Mutating a minibinder against a NUDIX domain-containing protein

The target is a NUDIX domain-containing protein from Alphaproteobacteria.

Target sequence: MSADFTGAKIALIHGRELVTYLRDDLPTIPFPGQWDLPGGGREGDETPEDCVIRETREEFGLVIPHRRLHWKRRYPNATNVAETAYFFAARITSRDVAAIRFGPEGQRWQMMKHAEFIGHANAVTRLQERLADYLESGCR

Starting binder sequence: MSDDDDFDEEEEREFLEEFEEALSKFTGKPRMLLVVLRSEINDEKNPSKRRRALRKLKAVLRAYQAELAAR

In silico complex, binder last:
């Protein structure tokens, strides 16, 4: 059942690190200049899986197969609690990391340790919480 | 022989059970950081590094517990 949702985000995990990016520092967008995770808004009638896979390909040049999405949780949208968002996790390889081609949106990207992202004073708070949920789940 | 420097299997299990119960008392950033430190123990295969991670988790938990008690 494809529930109504407005966006999806993903923790692309490599060891104790994950892919992060620094949002543009524009006053006209949400969370300007904050560290963020791959993902974005729903397009058309795509499923949450298709949404996060498309966003990951567009912004990082990575093709993540559906089967690699080993963790999925539903959350209220951070900016509108009446809307639904999804959060995924997937493992990526060293080859995947080396193949990243960062797209035009955002200032830069980096691999960041889980503890660094969760403790970061300038990262999107809801995503810190969702990564912590994933880590607490014990799903690997 | 420092009891803080050494964890045997039973001690570790008992502490981790205590940790899971204690975690419910925390919210926000302290809780999230405790969760991260706990998860790093699950990922550590080297026995010496695992023991150090357990000592760090215990120390951080005790510090947060002391901070709560002082309120």
């Amino acid at each position: 059942m494809s529930a109504d949702f407005t966006g999806a985000k993903i923790a692309l995990i490599h060891g104790r690190e994950l892919v992060t990016y620094l949002r543009d520092d524009l006053p006209t967008i949400p969370f300007p200049g904050q560290w963020d995770l791959p993902g974005g808004g729903r397009e058309g009638d795509e499923t949450p899986e298709d949404c996060v896979i498309r966003e990951t390909r567009e912004e990082f040049g990575l093709v993540i197969p559906h089967r690699r999405l080993h963790w999925k949780r539903r959350y209220p949208n951070a900016t509108n609690v009446a809307e639904t968002a999804y959060f995924f996790a997937a493992r990526i390889t060293s080859r995947d990391v080396a193949a990243i081609r960062f797209g035009p949106e955002g200032q830069r990207w980096q691999m960041m340790k889980h503890a660094e992202f969760i403790g970061h004073a300038n990262a999107v708070t809801r995503l810190q919480e969702r990564l912590a949920d994933y880590l607490e789940s014990g799903c690997r | 022989m420092s009891d803080d420097d050494d964890f045997d299997e039973e001690e570790e299990r008992e502490f981790l059970e205590e940790f899971e119960e204690a975690l419910s008392k925390f919210t926000g950033k302290p809780r999230m950081l405790l969760v991260v430190l706990r998860s790093e123990i699950n990922d550590e295969k080297n026995p010496s590094k695992r023991r150090r991670a357990l000592r760090k988790l215990k120390a951080v938990l005790r510090a947060y517990q002391a901070e709560l008690a002082a309120r």

Nothing here is measured: all structures and effects on binding are computed predictions.

Candidate 1 makes the binder mutations D43R/E44Y. D43, at the end of helix 2, forms a salt bridge with target R140, and E44, in the following loop, forms one with target R16. Predicted affinity falls sharply, and no reliable binding pose emerges. Removing both acids and adding a positive charge probably suits these arginines poorly.

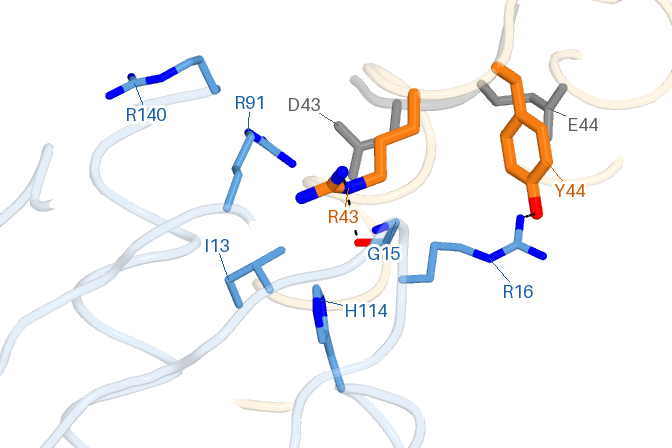
D43R/E44Y near target R16, R91 and R140, with old side chains gray, new ones orange and target residues blue. In every panel, a dashed line is a polar contact in that particular model; only those that persist from model to model count as bonds in the text.

Candidate 2 applies R31Q/E44R to the starting design, where R31 pairs with target E136 and E44 with target R16. It underperforms badly in silico and cannot be placed with confidence. Losing either charge pair could be responsible.

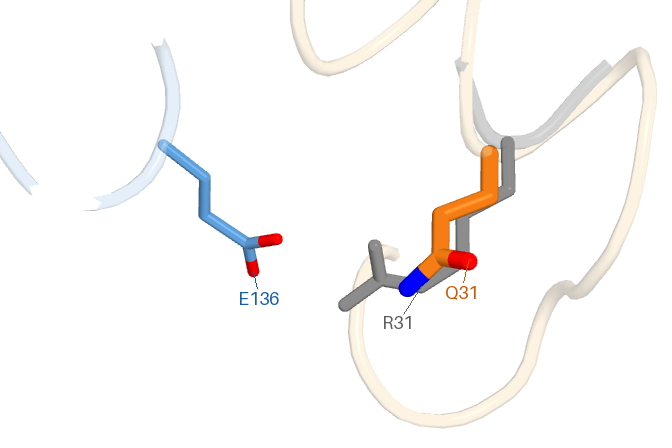
R31Q beside target E136, overlaid on the earlier design's pose.

Candidate 3 is M32L/D43E. M32, on helix 2, lies against target I118, Q128, E129 and A132, while D43 pairs with target R140. The result is far inferior by the score, with an uncertain pose. Branched leucine may fit less well than flexible methionine, but the mutations are not separated here.

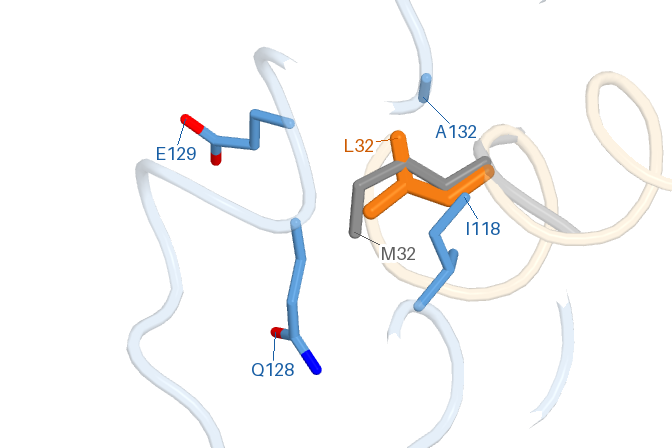
M32L among target I118, Q128, E129 and A132.

Candidate 4 is L33M/D43E. L33 only grazes target A115 and I118, and D43 has its bridge to target R140. Predicted affinity rises, making this the running best. M33 rests against target I118, while E43 gives up the bridge and just brushes target G15 and R16. Methionine's reach may explain the gain. Since D43E is tolerated here, M32L is the likelier cause of the previous loss.

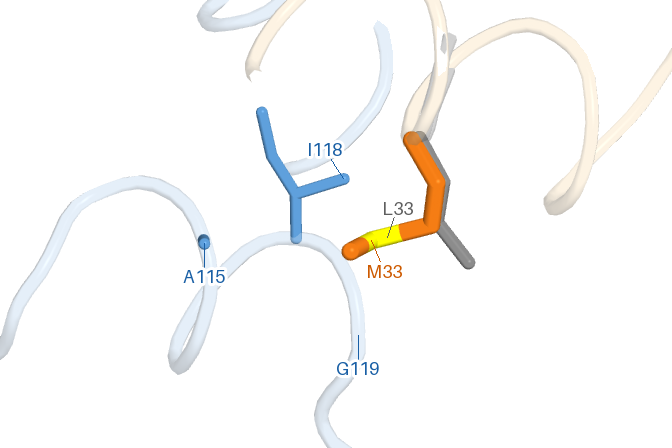
L33M near target A115, I118 and G119.

Candidate 5 introduces K29R/M32R on helix 2. K29 hydrogen-bonds to target Q128 and the backbone of target I118 and H120, and touches target G119. M32 covers target Q128, E129 and A132. The pair is expected to reduce affinity greatly, and no dependable pose is found. Arginine's broad charged head may fit poorly at either site.

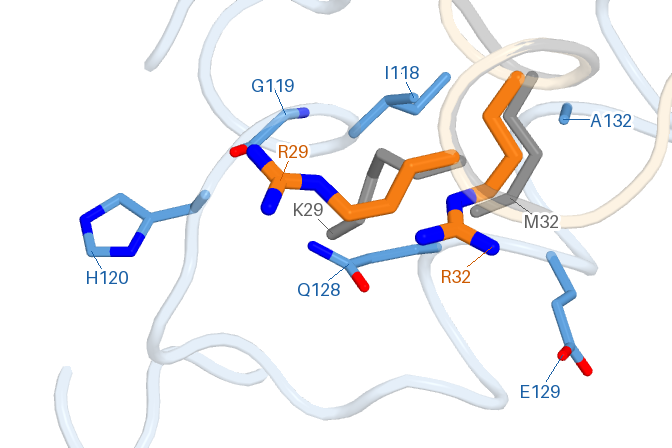
K29R/M32R overlaid on the earlier design's pose, near target I118, H120, Q128 and E129.

Candidate 6 is M33L/E44Q. M33 contacts target I118, and E44 pairs with target R16. It underperforms the running best in silico. L33 again only skims the surface, Q44 holds no lasting contact, and binder V35 loses target A132. Looser packing and the missing charge may both contribute.

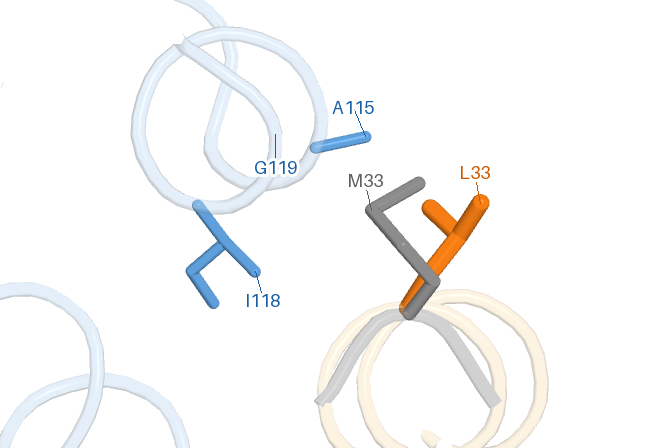
M33L near target A115, I118 and G119.

Candidate 7, M33E/E43D, changes the methionine lying on target I118 and the glutamate brushing target G15 and R16. Predicted affinity falls. D43 recovers the bridge to target R140 and binder M32 regains target I118, but E33 makes no stable contact. The loss of nonpolar packing at position 33 plausibly outweighs those gains.

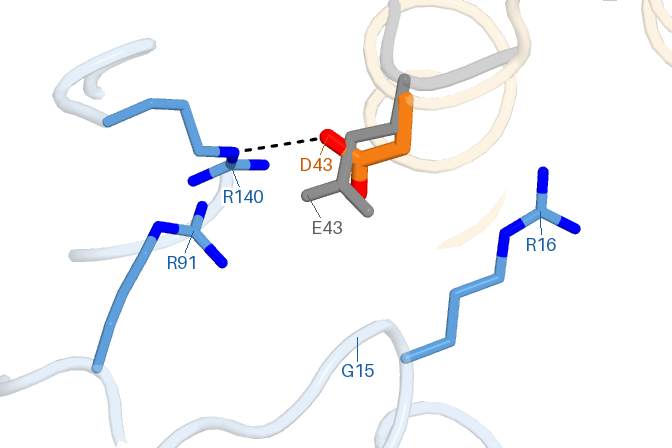
E43D with target G15, R16, R91 and R140.

Candidate 8 is M32W/V35K. M32 sits on target Q128, E129 and A132, and V35 on A132, L135 and E136 of the same target helix. By the score it is far inferior, and its placement is unresolved. Tryptophan may be too bulky, or lysine too polar, for this helix-to-helix contact.

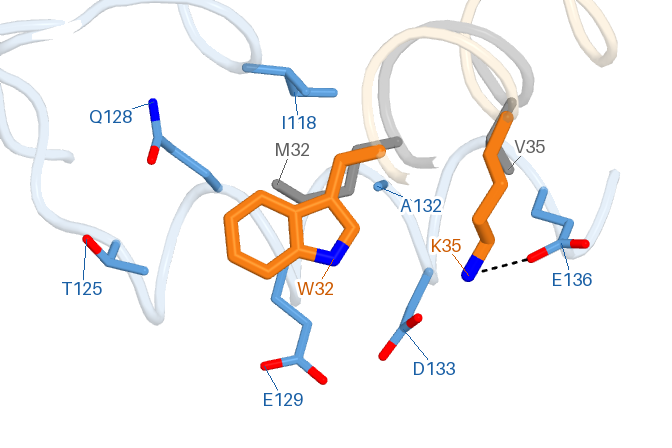
M32W/V35K facing target Q128, E129, A132 and E136.

Candidate 9 brings in R31F/S39I. R31 forms a salt bridge with target E136, and the small S39 touches target L135. Predicted affinity drops steeply, leaving no trustworthy pose. The lost charge or crowding at position 39 could account for it. Candidate 4 remains the running best.

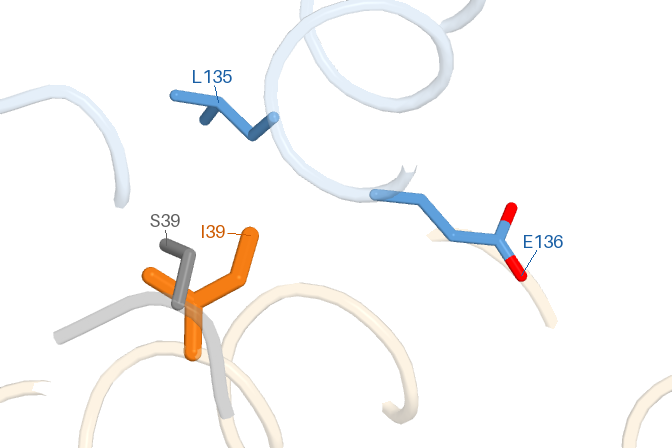
S39I beside target L135 and E136.

Candidate 10 is V36A/A63K. V36 nestles against target H114, A115, I118 and L135, whereas A63, on helix 3, has no persistent target contact. It outperforms in silico and becomes the running best. A36 keeps target H114, A115 and I118, and K63 stays off the interface. Binder M32, M33 and L37 gain contact with target I118, G119 and A115, respectively, although K29 loses its bond to target H120 and V35 loses target A132. The smaller alanine may let helix 2 settle more snugly, though a contribution from K63 cannot be excluded.

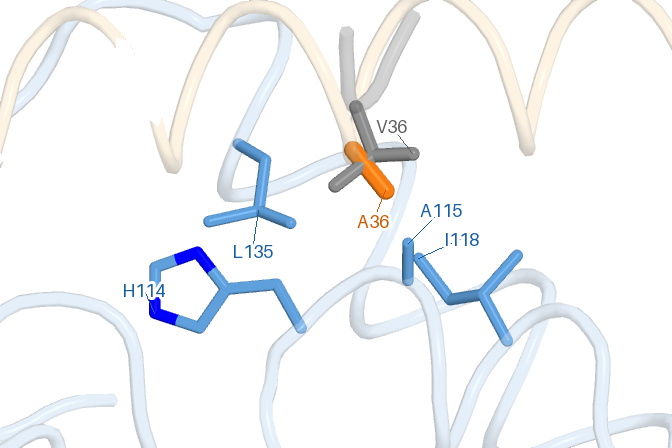
V36A among target H114, A115, I118 and L135.

Candidate 11 is V35I/K49E. V35 touches target L135 and E136, while K49, on helix 3, has no regular partner on the target. The pair is expected to enhance affinity, and both mutations join the running best. I35 keeps the same neighbors, E49 remains unengaged, and binder M32 loses target I118 and Q128. Isoleucine may fill the space better, but the contacts alone do not explain the gain.

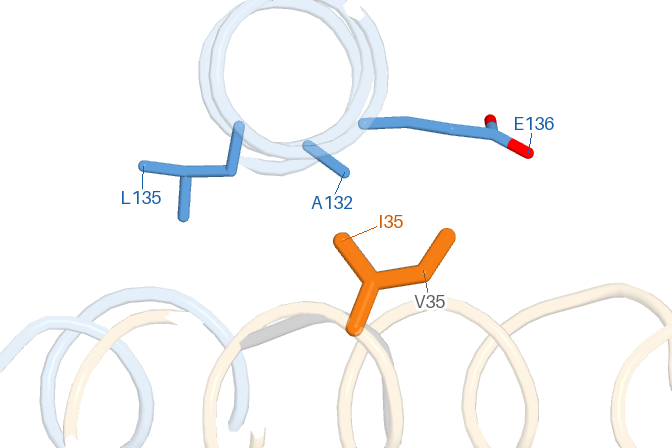
V35I beside target A132, L135 and E136.

Candidate 12 makes I35H/L37R. I35 leans on target L135 and E136, and L37 on target A115. It underperforms heavily in silico, without a credible pose. Both mutations put polar groups where aliphatic side chains lay, which probably disrupts packing.

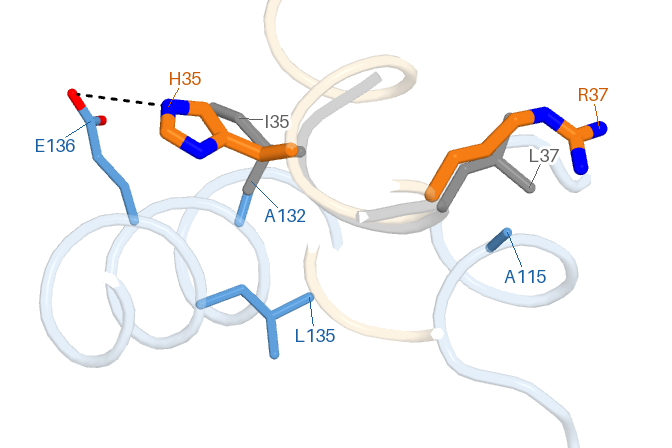
I35H/L37R near target A115, L135 and E136.

Candidate 13 is I35S/E43F. I35 contacts target L135 and E136. E43 by now lies against target G15 and R16 and forms a salt bridge with target R91. Predicted affinity falls a long way. S35 hydrogen-bonds to target E136 but leaves target L135. F43 touches target G15, R16 and H114 without the bridge, and binder E40 loses target K113. The new contacts apparently cannot replace the lost packing and charge pair.

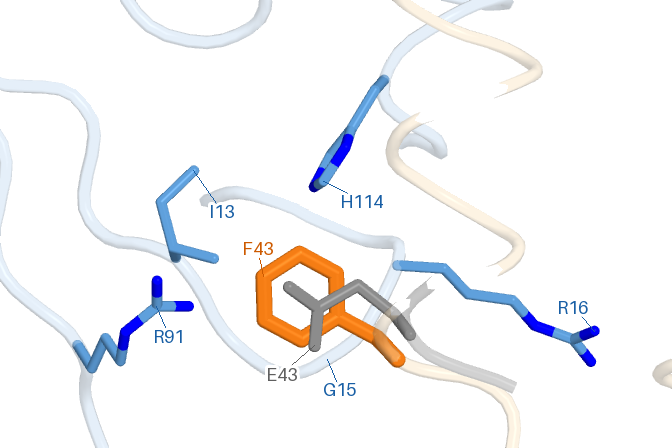
E43F with target G15, R16, R91 and H114.

Candidate 14 is I35F/A36L. I35 meets target L135 and E136, and A36 meets target H114, A115 and I118. It is much inferior by the score, and no pose is well supported. Both side chains grow, so crowding is a likely cause, consistent with the earlier result for alanine at position 36.

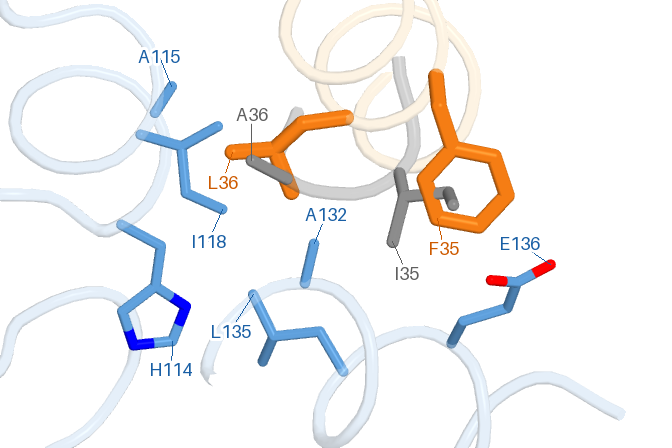
I35F/A36L near target H114, I118, L135 and E136.

Candidate 15 introduces M33I/E40Y. M33 covers target I118 and G119. E40 touches target R16, K113 and H114 and hydrogen-bonds to the backbone of target H114 and A115. The mutations are expected to reduce affinity substantially. I33 retains only target G119. Y40 lies against target R16, H114 and A115, but keeps only the backbone bond to A115. Binder S39 also loses a hydrogen bond to target H114, A36 loses target I118, and E43 loses target G15. Either new shape may shift the helix.

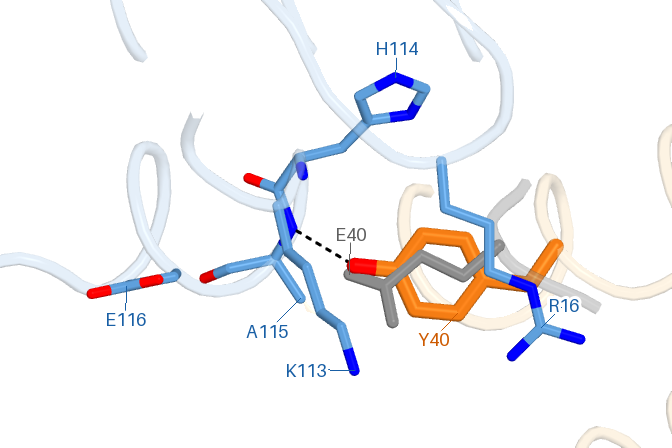
E40Y beside target R16, K113, H114 and A115.

Candidate 16 is K29H/E43T. K29 hydrogen-bonds to target Q128 and the target I118 backbone, while E43 touches target G15 and R16 and pairs with target R91. Predicted affinity falls sharply. Both replacements make only glancing contacts, binder A36 loses target H114 and I118, and L37 loses target A115. The shorter side chains probably cannot secure the two ends of the interface.

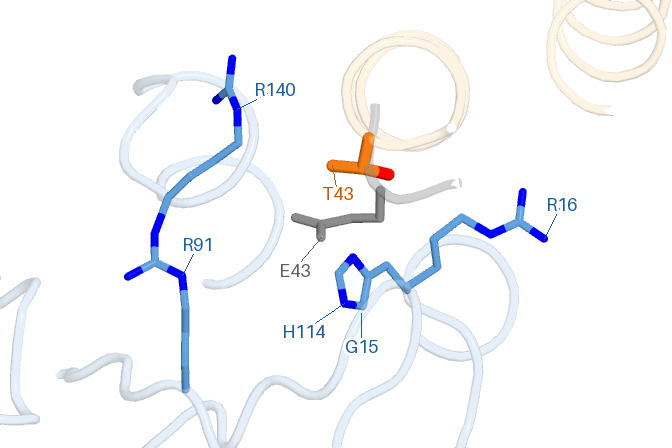
E43T near target G15, R16, R91 and R140.

The best design overall is candidate 11, carrying L33M/V35I/V36A/D43E/K49E/A63K. It is far superior to the start by the score, and its interface is predicted with confidence.

Final binder sequence: MSDDDDFDEEEEREFLEEFEEALSKFTGKPRMMLIALRSEINEEKNPSERRRALRKLKAVLRKYQAELAAR

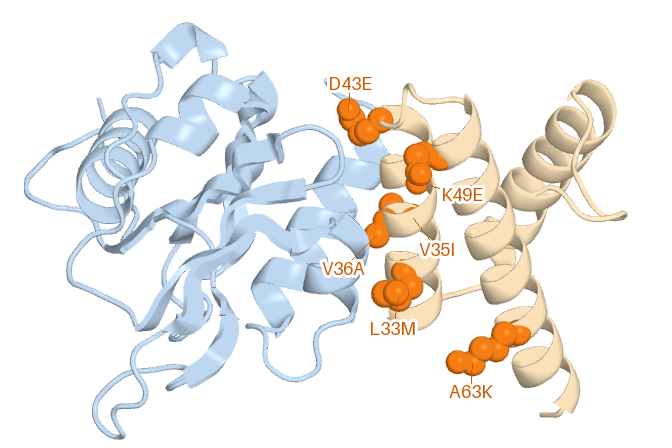
The whole final complex, with the target pale blue, the binder pale orange and side chains that differ from the start as orange spheres.

The predictions favor a binder helix with a closely fitted nonpolar middle and long charged side chains at its ends. Because mutations come in pairs, the preferences at single positions are inferences. In the middle, they favor methionine at 32 against target E129 and A132, methionine at 33 against target I118 and G119, and isoleucine at 35 against target L135. A small alanine at 36 suits target H114, A115 and I118, supported by binder L37 on target A115 and a small polar S39 bonding to target H114.

At one end, binder K29 reaches target Q128 and the target I118 backbone, and R31 pairs with target E136. At the other, glutamates are favored: binder E40 for the backbone of target H114 and A115, E43 for target R91, and E44 for target R16. The predictions argue against removing or reversing these charges, replacing M32, putting polar side chains at 33, 35 or 37, and adding bulk at 35, 36 or 39.